# A minibinder at the tryptophan loop of a glutaredoxin

A tryptophan sits on a loop of our target, a glutaredoxin family protein from Anaerolineaceae, offering a broad aromatic face. Nearby are a proline and several arginines, so the site mixes nonpolar surface with charge. All structures and binding outcomes here are computed, not measured.

The target sequence: MDPLVRNQPEHSVAGPLPHGGVVMYCTSWCPDCRRARAWLGTYNIPYTEVDINANPAAAKQVEAWNHGNRTTPTFDIDGTILSDFDPDLLAKTLKL

The starting design, a 64-residue minibinder: SSAMDVGVFDAFMKAPREGAEKFAKKLKEAPNPKQSVADYREVIEEQGNKEAMEVFADVEKEVS

Predicted starting complex, target first:
């Protein structure tokens, strides 16, 4: 089985939501997402970004994880859902 | 933080005077309201929405 090649996000994905590694749900303007991108870059953490404004299924999933709120960023790290940007919790979850 | 909902900000940008109260409430509820105000000031400035900038001055005053 080939390892999944992770890339910096380039565009939103229509269809089924991505799985595996770090998946970050965001909008293009969200300030906490800007901080999250910078933090992930500093630690060279590969991730897939999903724009919830361009992907209605992603928006619904984020709402489901966040009690009806479209909270960004929201992370799916191999099934562990982290709501909002908490760098200490991210570091712990990623075993940094 | 869970303080800001994407829909609340989008509504403010579409109709700033109508959305200002709910937007201010969400900024006050943020874990760091001063940082959130600075962040959203920058976002609004980048988008060039003059009415939103004018109304946001009142939102800033209310939150600060």
């Amino acid at each position: 089985m080939d390892p999944l090649v992770r890339n910096q996000p380039e565009h939103s994905v229509a269809g089924p939501l991505p799985h595996g590694g770090v998946v970050m749900y965001c909008t293009s303007w969200c300030p906490d997402c800007r901080r999250a991108r910078a933090w992930l870059g500093t630690y060279n953490i590969p991730y897939t970004e999903v724009d919830i404004n361009a992907n209605p299924a992603a928006a619904k999933q984020v709402e489901a994880w966040n009690h009806g709120n479209r909270t960004t960023p929201t992370f799916d790290i191999d099934g562990t859902i982290l709501s909002d940007f908490d760098p200490d919790l991210l570091a712990k979850t990623l075993k940094l | 933080s869970s303080a800001m909902d994407v829909g609340v900000f989008d509504a403010f940008m579409k109709a700033p005077r109508e959305g200002a109260e709910k937007f201010a409430k969400k900024l006050k509820e943020a874990p760091n309201p001063k940082q959130s105000v600075a962040d959203y000031r920058e976002v609004i400035e980048e988008q060039g929405n003059k009415e939103a900038m004018e109304v946001f001055a009142d939102v800033e005053k209310e939150v600060s």

The binder approaches with its N-terminal loop, helix 1 and helix 3, surrounding the target's Trp29 and Pro31. Every mutation is in the binder, and each variant is compared with the parent sequence, meaning the best design so far.

## Around Trp29 and Pro31

What does changing aspartate 39 to glutamine and tyrosine 40 to leucine do to the strength of the complex? It is predicted to weaken it greatly. Both lie in helix 3, where Asp39 rests on the target's Pro31 and forms a salt bridge with Arg35, while Tyr40 lies against Trp29 and Pro31. The variant has no reliable placement on the target. Losing either the charge or the ring could be responsible.

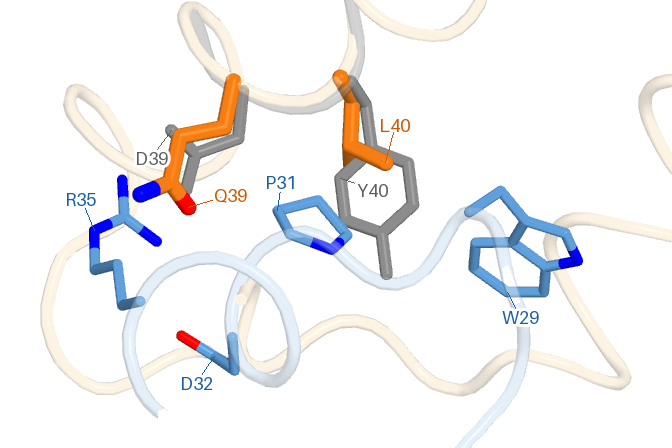
Aspartate 39 to glutamine and tyrosine 40 to leucine, laid onto the parent's pose near Trp29, Pro31 and Arg35, with old side chains gray, new ones orange and target residues blue. Here and below, any dashes link polar atoms that lie close in one sampled model; the description keeps to bonds found in a majority of the models.

Would a variant with phenylalanine 9 to histidine and valine 43 to glutamine outcompete the parent sequence? No, it is expected to lose heavily. Phe9, in helix 1, and Val43, in helix 3, both press on the target's Trp29, and Val43 also meets Pro31. No convincing complex emerges with the replacements, plausibly because polar groups are costly to bury against these rings.

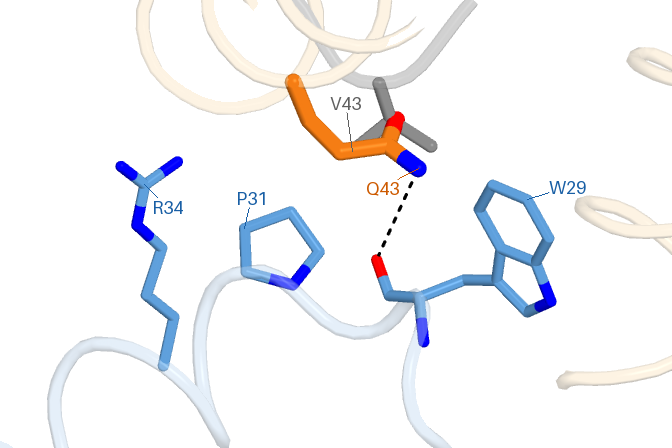
Valine 43 to glutamine, with the target's Trp29, Pro31 and Arg34.

Imagine a binder that differs only by aspartate 10 to glutamate and lysine 14 to alanine. How would its affinity compare? It is predicted to be higher. In helix 1, Asp10 only grazes the target's Trp29 and Asn53. Glu10, one methylene longer, lies against Trp29 and hydrogen-bonds to Asn53. Position 14 makes no lasting contact either way, so the added reach is the likelier explanation, though it is not isolated. Both mutations enter the parent sequence.

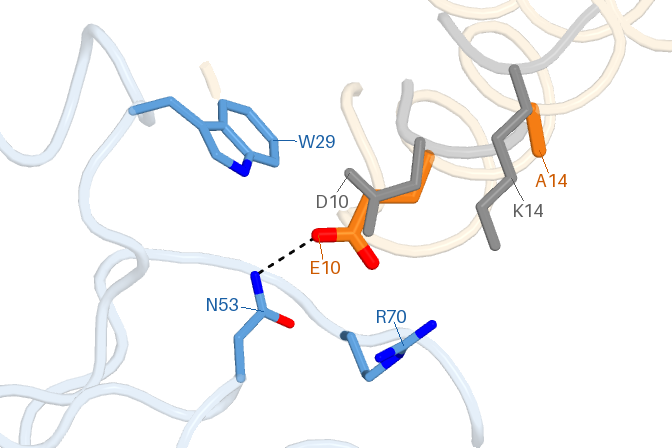
Aspartate 10 to glutamate and lysine 14 to alanine, with the target's Trp29, Asn53 and Arg70.

## The Arg70 loop and neighboring contacts

What happens to the complex with aspartate 5 to tryptophan and aspartate 39 to tryptophan? The modelled binding becomes far weaker. Asp5, in the N-terminal loop, hydrogen-bonds to the backbone of the target's Arg70, and Asp39 pairs with Arg35. The variant finds no dependable pose. A bulky indole probably cannot stand in for a small carboxylate at one or both positions.

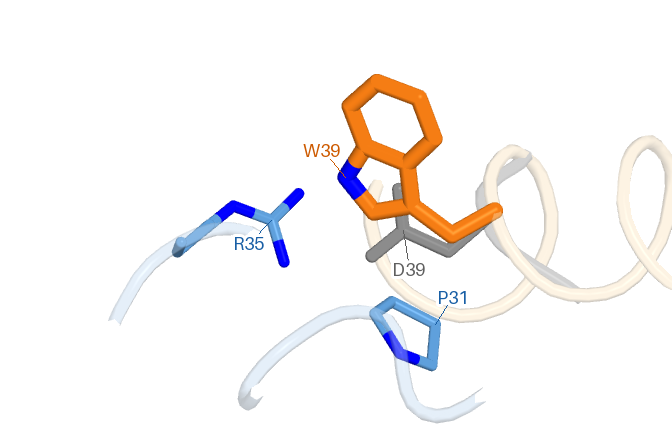
Aspartate 39 to tryptophan, laid onto the parent's pose beside the target's Pro31 and Arg35.

Could serine 2 to aspartate with aspartate 5 to tyrosine beat the parent sequence? No, the prediction puts it far behind. Ser2 now only brushes the target's Thr71 and Asp84, whereas Asp5 has its hydrogen bond to Arg70. The variant's position on the target is uncertain. An aromatic at 5 may again disrupt that bond, and an acid at 2 could be repelled by Asp84.

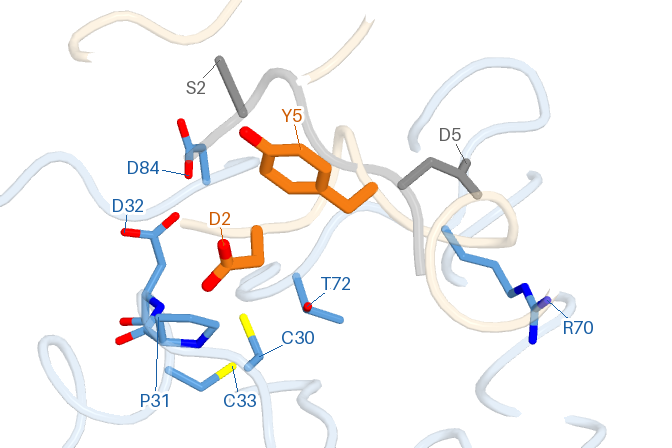
Serine 2 to aspartate and aspartate 5 to tyrosine, laid onto the parent's pose near the target's Arg70, Thr72 and Asp84.

Suppose we change valine 6 to leucine and phenylalanine 9 to asparagine. Where does the affinity land? Much lower, by prediction. Val6, in helix 1, nestles among the target's Thr27, Trp29, Ile52, Arg70 and Thr72, and its backbone hydrogen-bonds to that of Arg70. The variant yields no trustworthy pose. Leucine may overfill this hollow, while asparagine removes Phe9's nonpolar contact with Trp29.

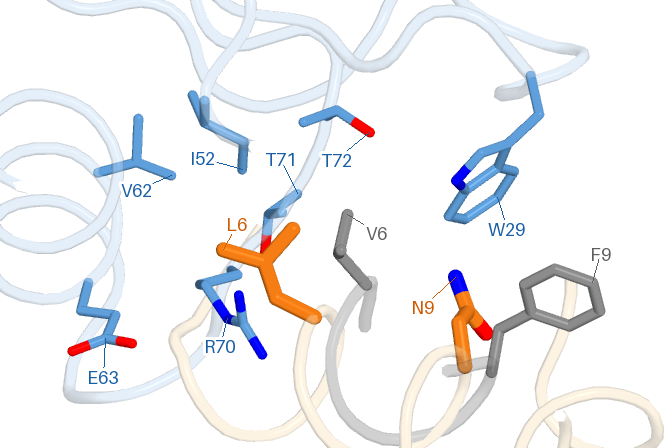
Valine 6 to leucine and phenylalanine 9 to asparagine, laid onto the parent's pose near the target's Trp29, Ile52 and Arg70.

## Position 10 and helix 3

What do glutamate 10 to arginine and tyrosine 40 to phenylalanine do to the complex? They are predicted to weaken it severely, leaving no credible pose. Arginine reverses the charge of the binder residue that meets the target's Trp29 and Asn53. Phenylalanine keeps the ring that lay on Trp29 and Pro31, dropping only its hydroxyl. The charge reversal looks more disruptive, but this pair cannot settle that.

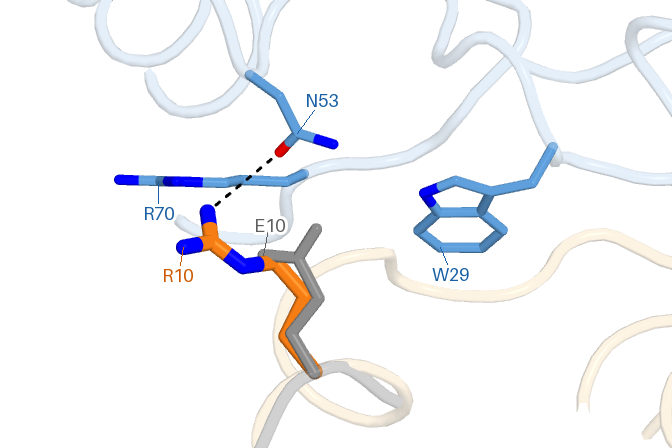
Glutamate 10 to arginine, with the target's Trp29, Asn53 and Arg70.

Would glutamate 10 to arginine, paired with aspartate 39 to serine, outcompete the parent sequence? No, it is expected to lose by a wide margin. Again the binder has no reliable placement. Serine cannot form Asp39's salt bridge with the target's Arg35, and Arg10 may be too long, or wrongly charged, for Glu10's place beside Trp29 and Asn53.

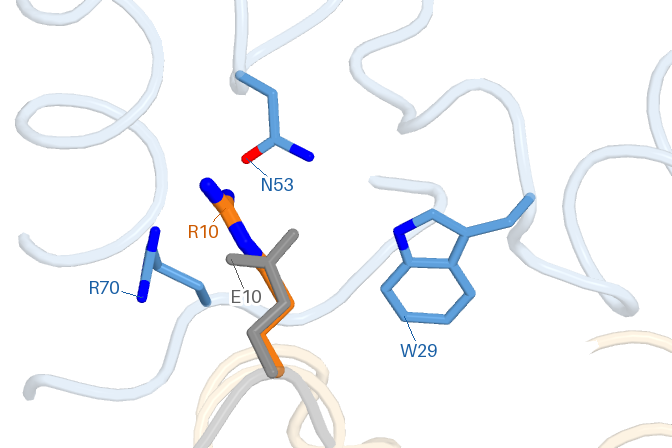
Glutamate 10 to arginine, laid onto the parent's pose near the target's Trp29, Asn53 and Arg70.

## The N-terminus and position 6

Picture a binder with serine 2 to arginine and glutamine 47 to arginine. How does its affinity compare? It is predicted to be lower. Arg2 only skims the target's Asp84, forming no salt bridge, and loses serine's faint touch on Thr71. At 47, in helix 3, both side chains just graze Trp29. These small differences do not explain the decline.

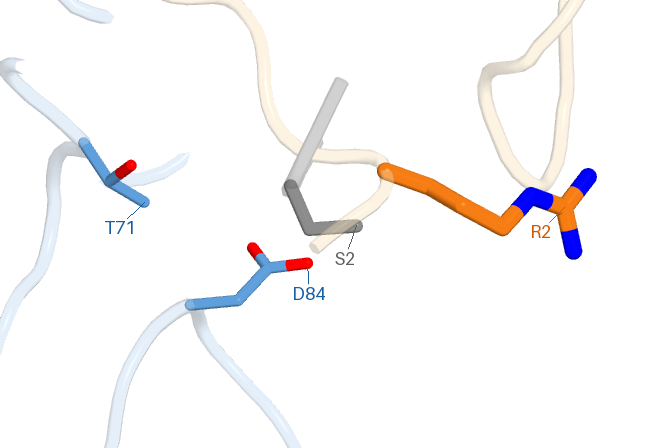
Serine 2 to arginine, with the target's Thr71 and Asp84.

How do methionine 4 to phenylalanine and valine 6 to alanine affect the strength of the complex? They weaken it in the prediction. Met4 hardly reaches the target's Arg70 and Thr71, whereas Phe4 settles against Trp29, Cys30 and Pro31 and forms a backbone hydrogen bond with Thr72. The binder's Ser1 gains hydrogen bonds to the target's Asp84 and Phe85, and Ser2 to Asp32.

Yet Ala6, while keeping its backbone bond to Arg70, packs only against Trp29, and the binder's Tyr40 leaves Trp29 and Pro31. The new contacts apparently do not repay the ones lost.

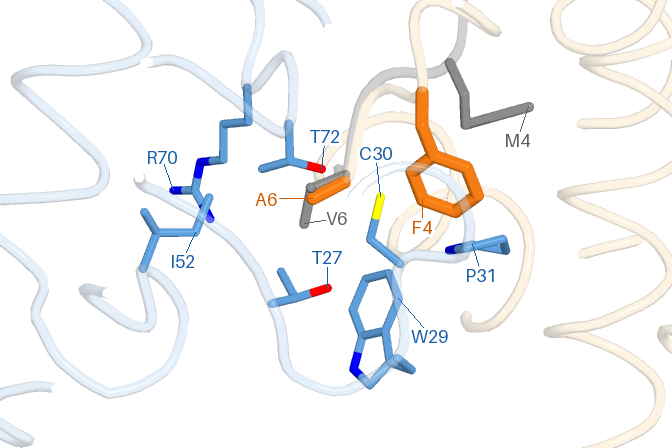
Valine 6 to alanine and methionine 4 to phenylalanine, with the target's Trp29, Cys30, Pro31, Arg70 and Thr72.

Might valine 6 to tyrosine with valine 43 to aspartate win out over the parent sequence? No, its computed binding is far poorer, and no clear pose is found. Tyrosine is probably too large for Val6's hollow, and aspartate would put a charge where Val43 meets the target's Trp29 and Pro31.

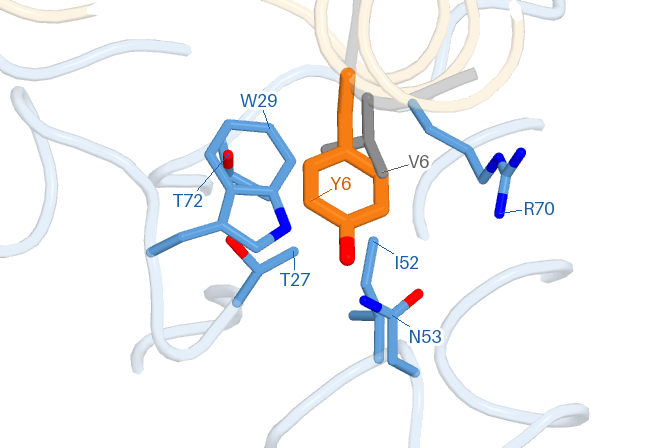
Valine 6 to tyrosine, laid onto the parent's pose among the target's Thr27, Trp29, Ile52 and Arg70.

Consider a binder differing only by valine 6 to leucine and aspartate 39 to tyrosine. What of its affinity? It is expected to be much lower. As with the earlier Leu6 variant, the pose is unresolved, even though Phe9 remains this time. That fits a cramped space at 6, but Tyr39 also forfeits the salt bridge to the target's Arg35.

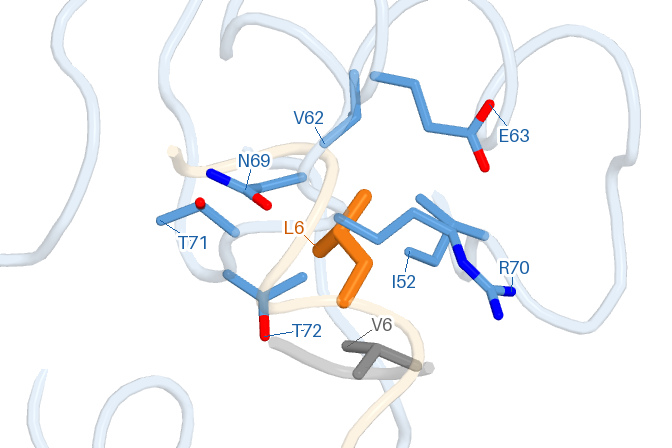
Valine 6 to leucine, laid onto the parent's pose near the target's Ile52, Arg70 and Thr72.

What do valine 6 to isoleucine and glutamine 35 to glutamate do to the complex? They are predicted to weaken it sharply. In helix 3, the binder's Glu35 gains a salt bridge with the target's Arg35, which glutamine only brushed. Ile6 still meets Thr27, Trp29, Ile52 and Arg70, but loses Thr72 and the backbone hydrogen bond to Arg70. One extra carbon may be enough to push the two backbones apart.

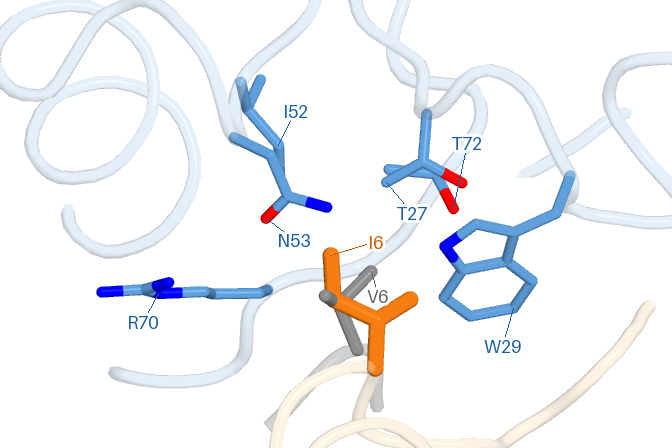
Valine 6 to isoleucine, with the target's Thr27, Trp29, Ile52, Arg70 and Thr72.

## Facing Arg34 and Arg35

Would aspartate 39 to glutamate with glutamine 47 to leucine outcompete the parent sequence? No, it would plausibly lose, judging by the prediction. Glu39 keeps the contact with the target's Pro31 and the salt bridge with Arg35, but sits close to the like-charged Asp32. Leu47 loses glutamine's slight touch on Trp29. Repulsion may contribute, though Asp39 also neighbors Asp32 in the starting design, so the contacts leave the cause open.

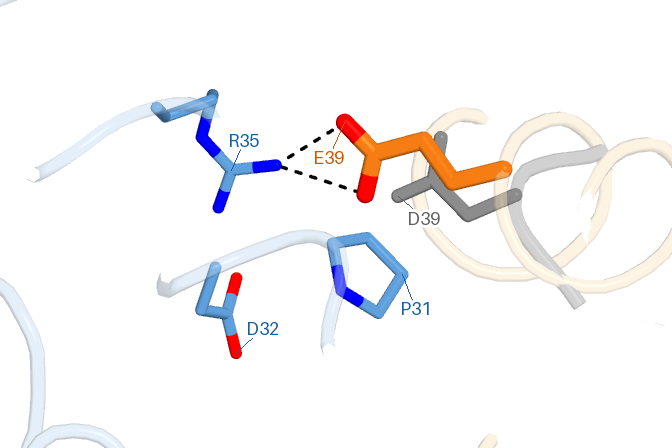
Aspartate 39 to glutamate, with the target's Pro31, Asp32 and Arg35.

Imagine instead aspartate 39 to serine and glutamate 46 to arginine. How would the affinity compare? It is modelled as lower. Ser39 stays against the target's Pro31 but gives up the salt bridge with Arg35. Further along helix 3, Glu46 paired with the target's Arg34, and Arg46 now confronts it with a like charge. The binder's Glu42 takes over that pairing, perhaps softening the loss. Since Ser39 permits a pose here, Arg10 becomes the stronger suspect in their earlier combination.

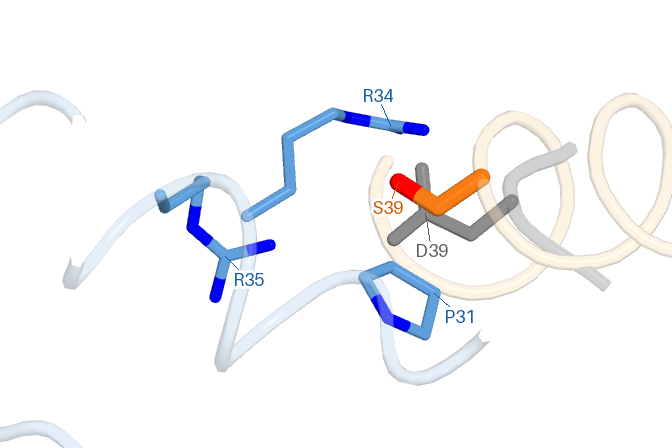
Aspartate 39 to serine, with the target's Pro31, Arg34 and Arg35.

## Positions 2 and 7

What do serine 2 to lysine and glycine 7 to arginine do to the strength of the complex? They are predicted to strengthen it greatly. Gly7, in helix 1, has no side chain and scarcely meets the target's Arg70. Arg7 forms a salt bridge with Glu63, hydrogen-bonds to the backbone of Gly68 and lies along Arg70. Those gains seem to outweigh having like charges side by side. Lys2 holds no steady contact, so Arg7 is the likelier source, although it is never tested alone. Both mutations are kept.

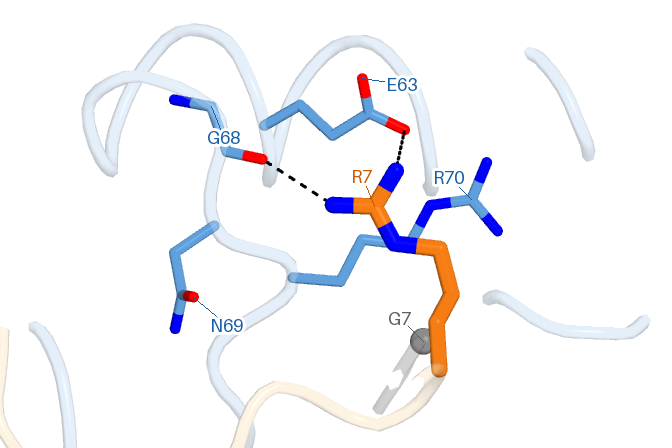
Glycine 7 to arginine, with the target's Glu63, Gly68, Asn69 and Arg70.

## What this target wants from a binder

The best design carries serine 2 to lysine, glycine 7 to arginine, aspartate 10 to glutamate and lysine 14 to alanine. Its modelled interface is confident, and its predicted binding is far better than the starting design's.

The final sequence: SKAMDVRVFEAFMAAPREGAEKFAKKLKEAPNPKQSVADYREVIEEQGNKEAMEVFADVEKEVS

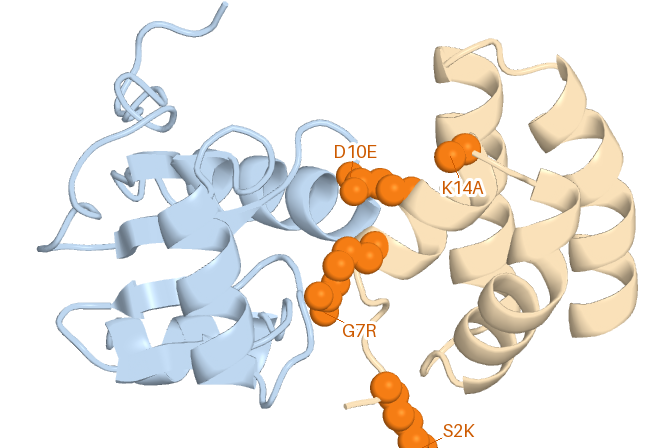
The whole final complex, with the target pale blue, the binder pale orange and the side chains that differ from the start as orange spheres.

Because mutations come in pairs, preferences at single positions remain inferences. The predictions favor nonpolar cover for the target's Trp29 and Pro31, supplied by the binder's Phe9, Tyr40 and Val43. At position 6 they favor valine, which fills its hollow while letting the backbone bond to Arg70; every variant with a larger or smaller residue there falls behind.

Around that core, the predictions favor polar side chains of matching length and charge. Asp5 bonds to the target's Arg70 backbone, Arg7 reaches Glu63 and Gly68, and Glu10 reaches Trp29 and Asn53. Asp39 and Glu46 face the target's Arg35 and Arg34.

They disfavor polar replacements at 9 and 43, aromatics at 5 and 39, arginine at 10 or 46, and new contacts gained at the expense of the packing around Trp29 or the backbone bond to Arg70.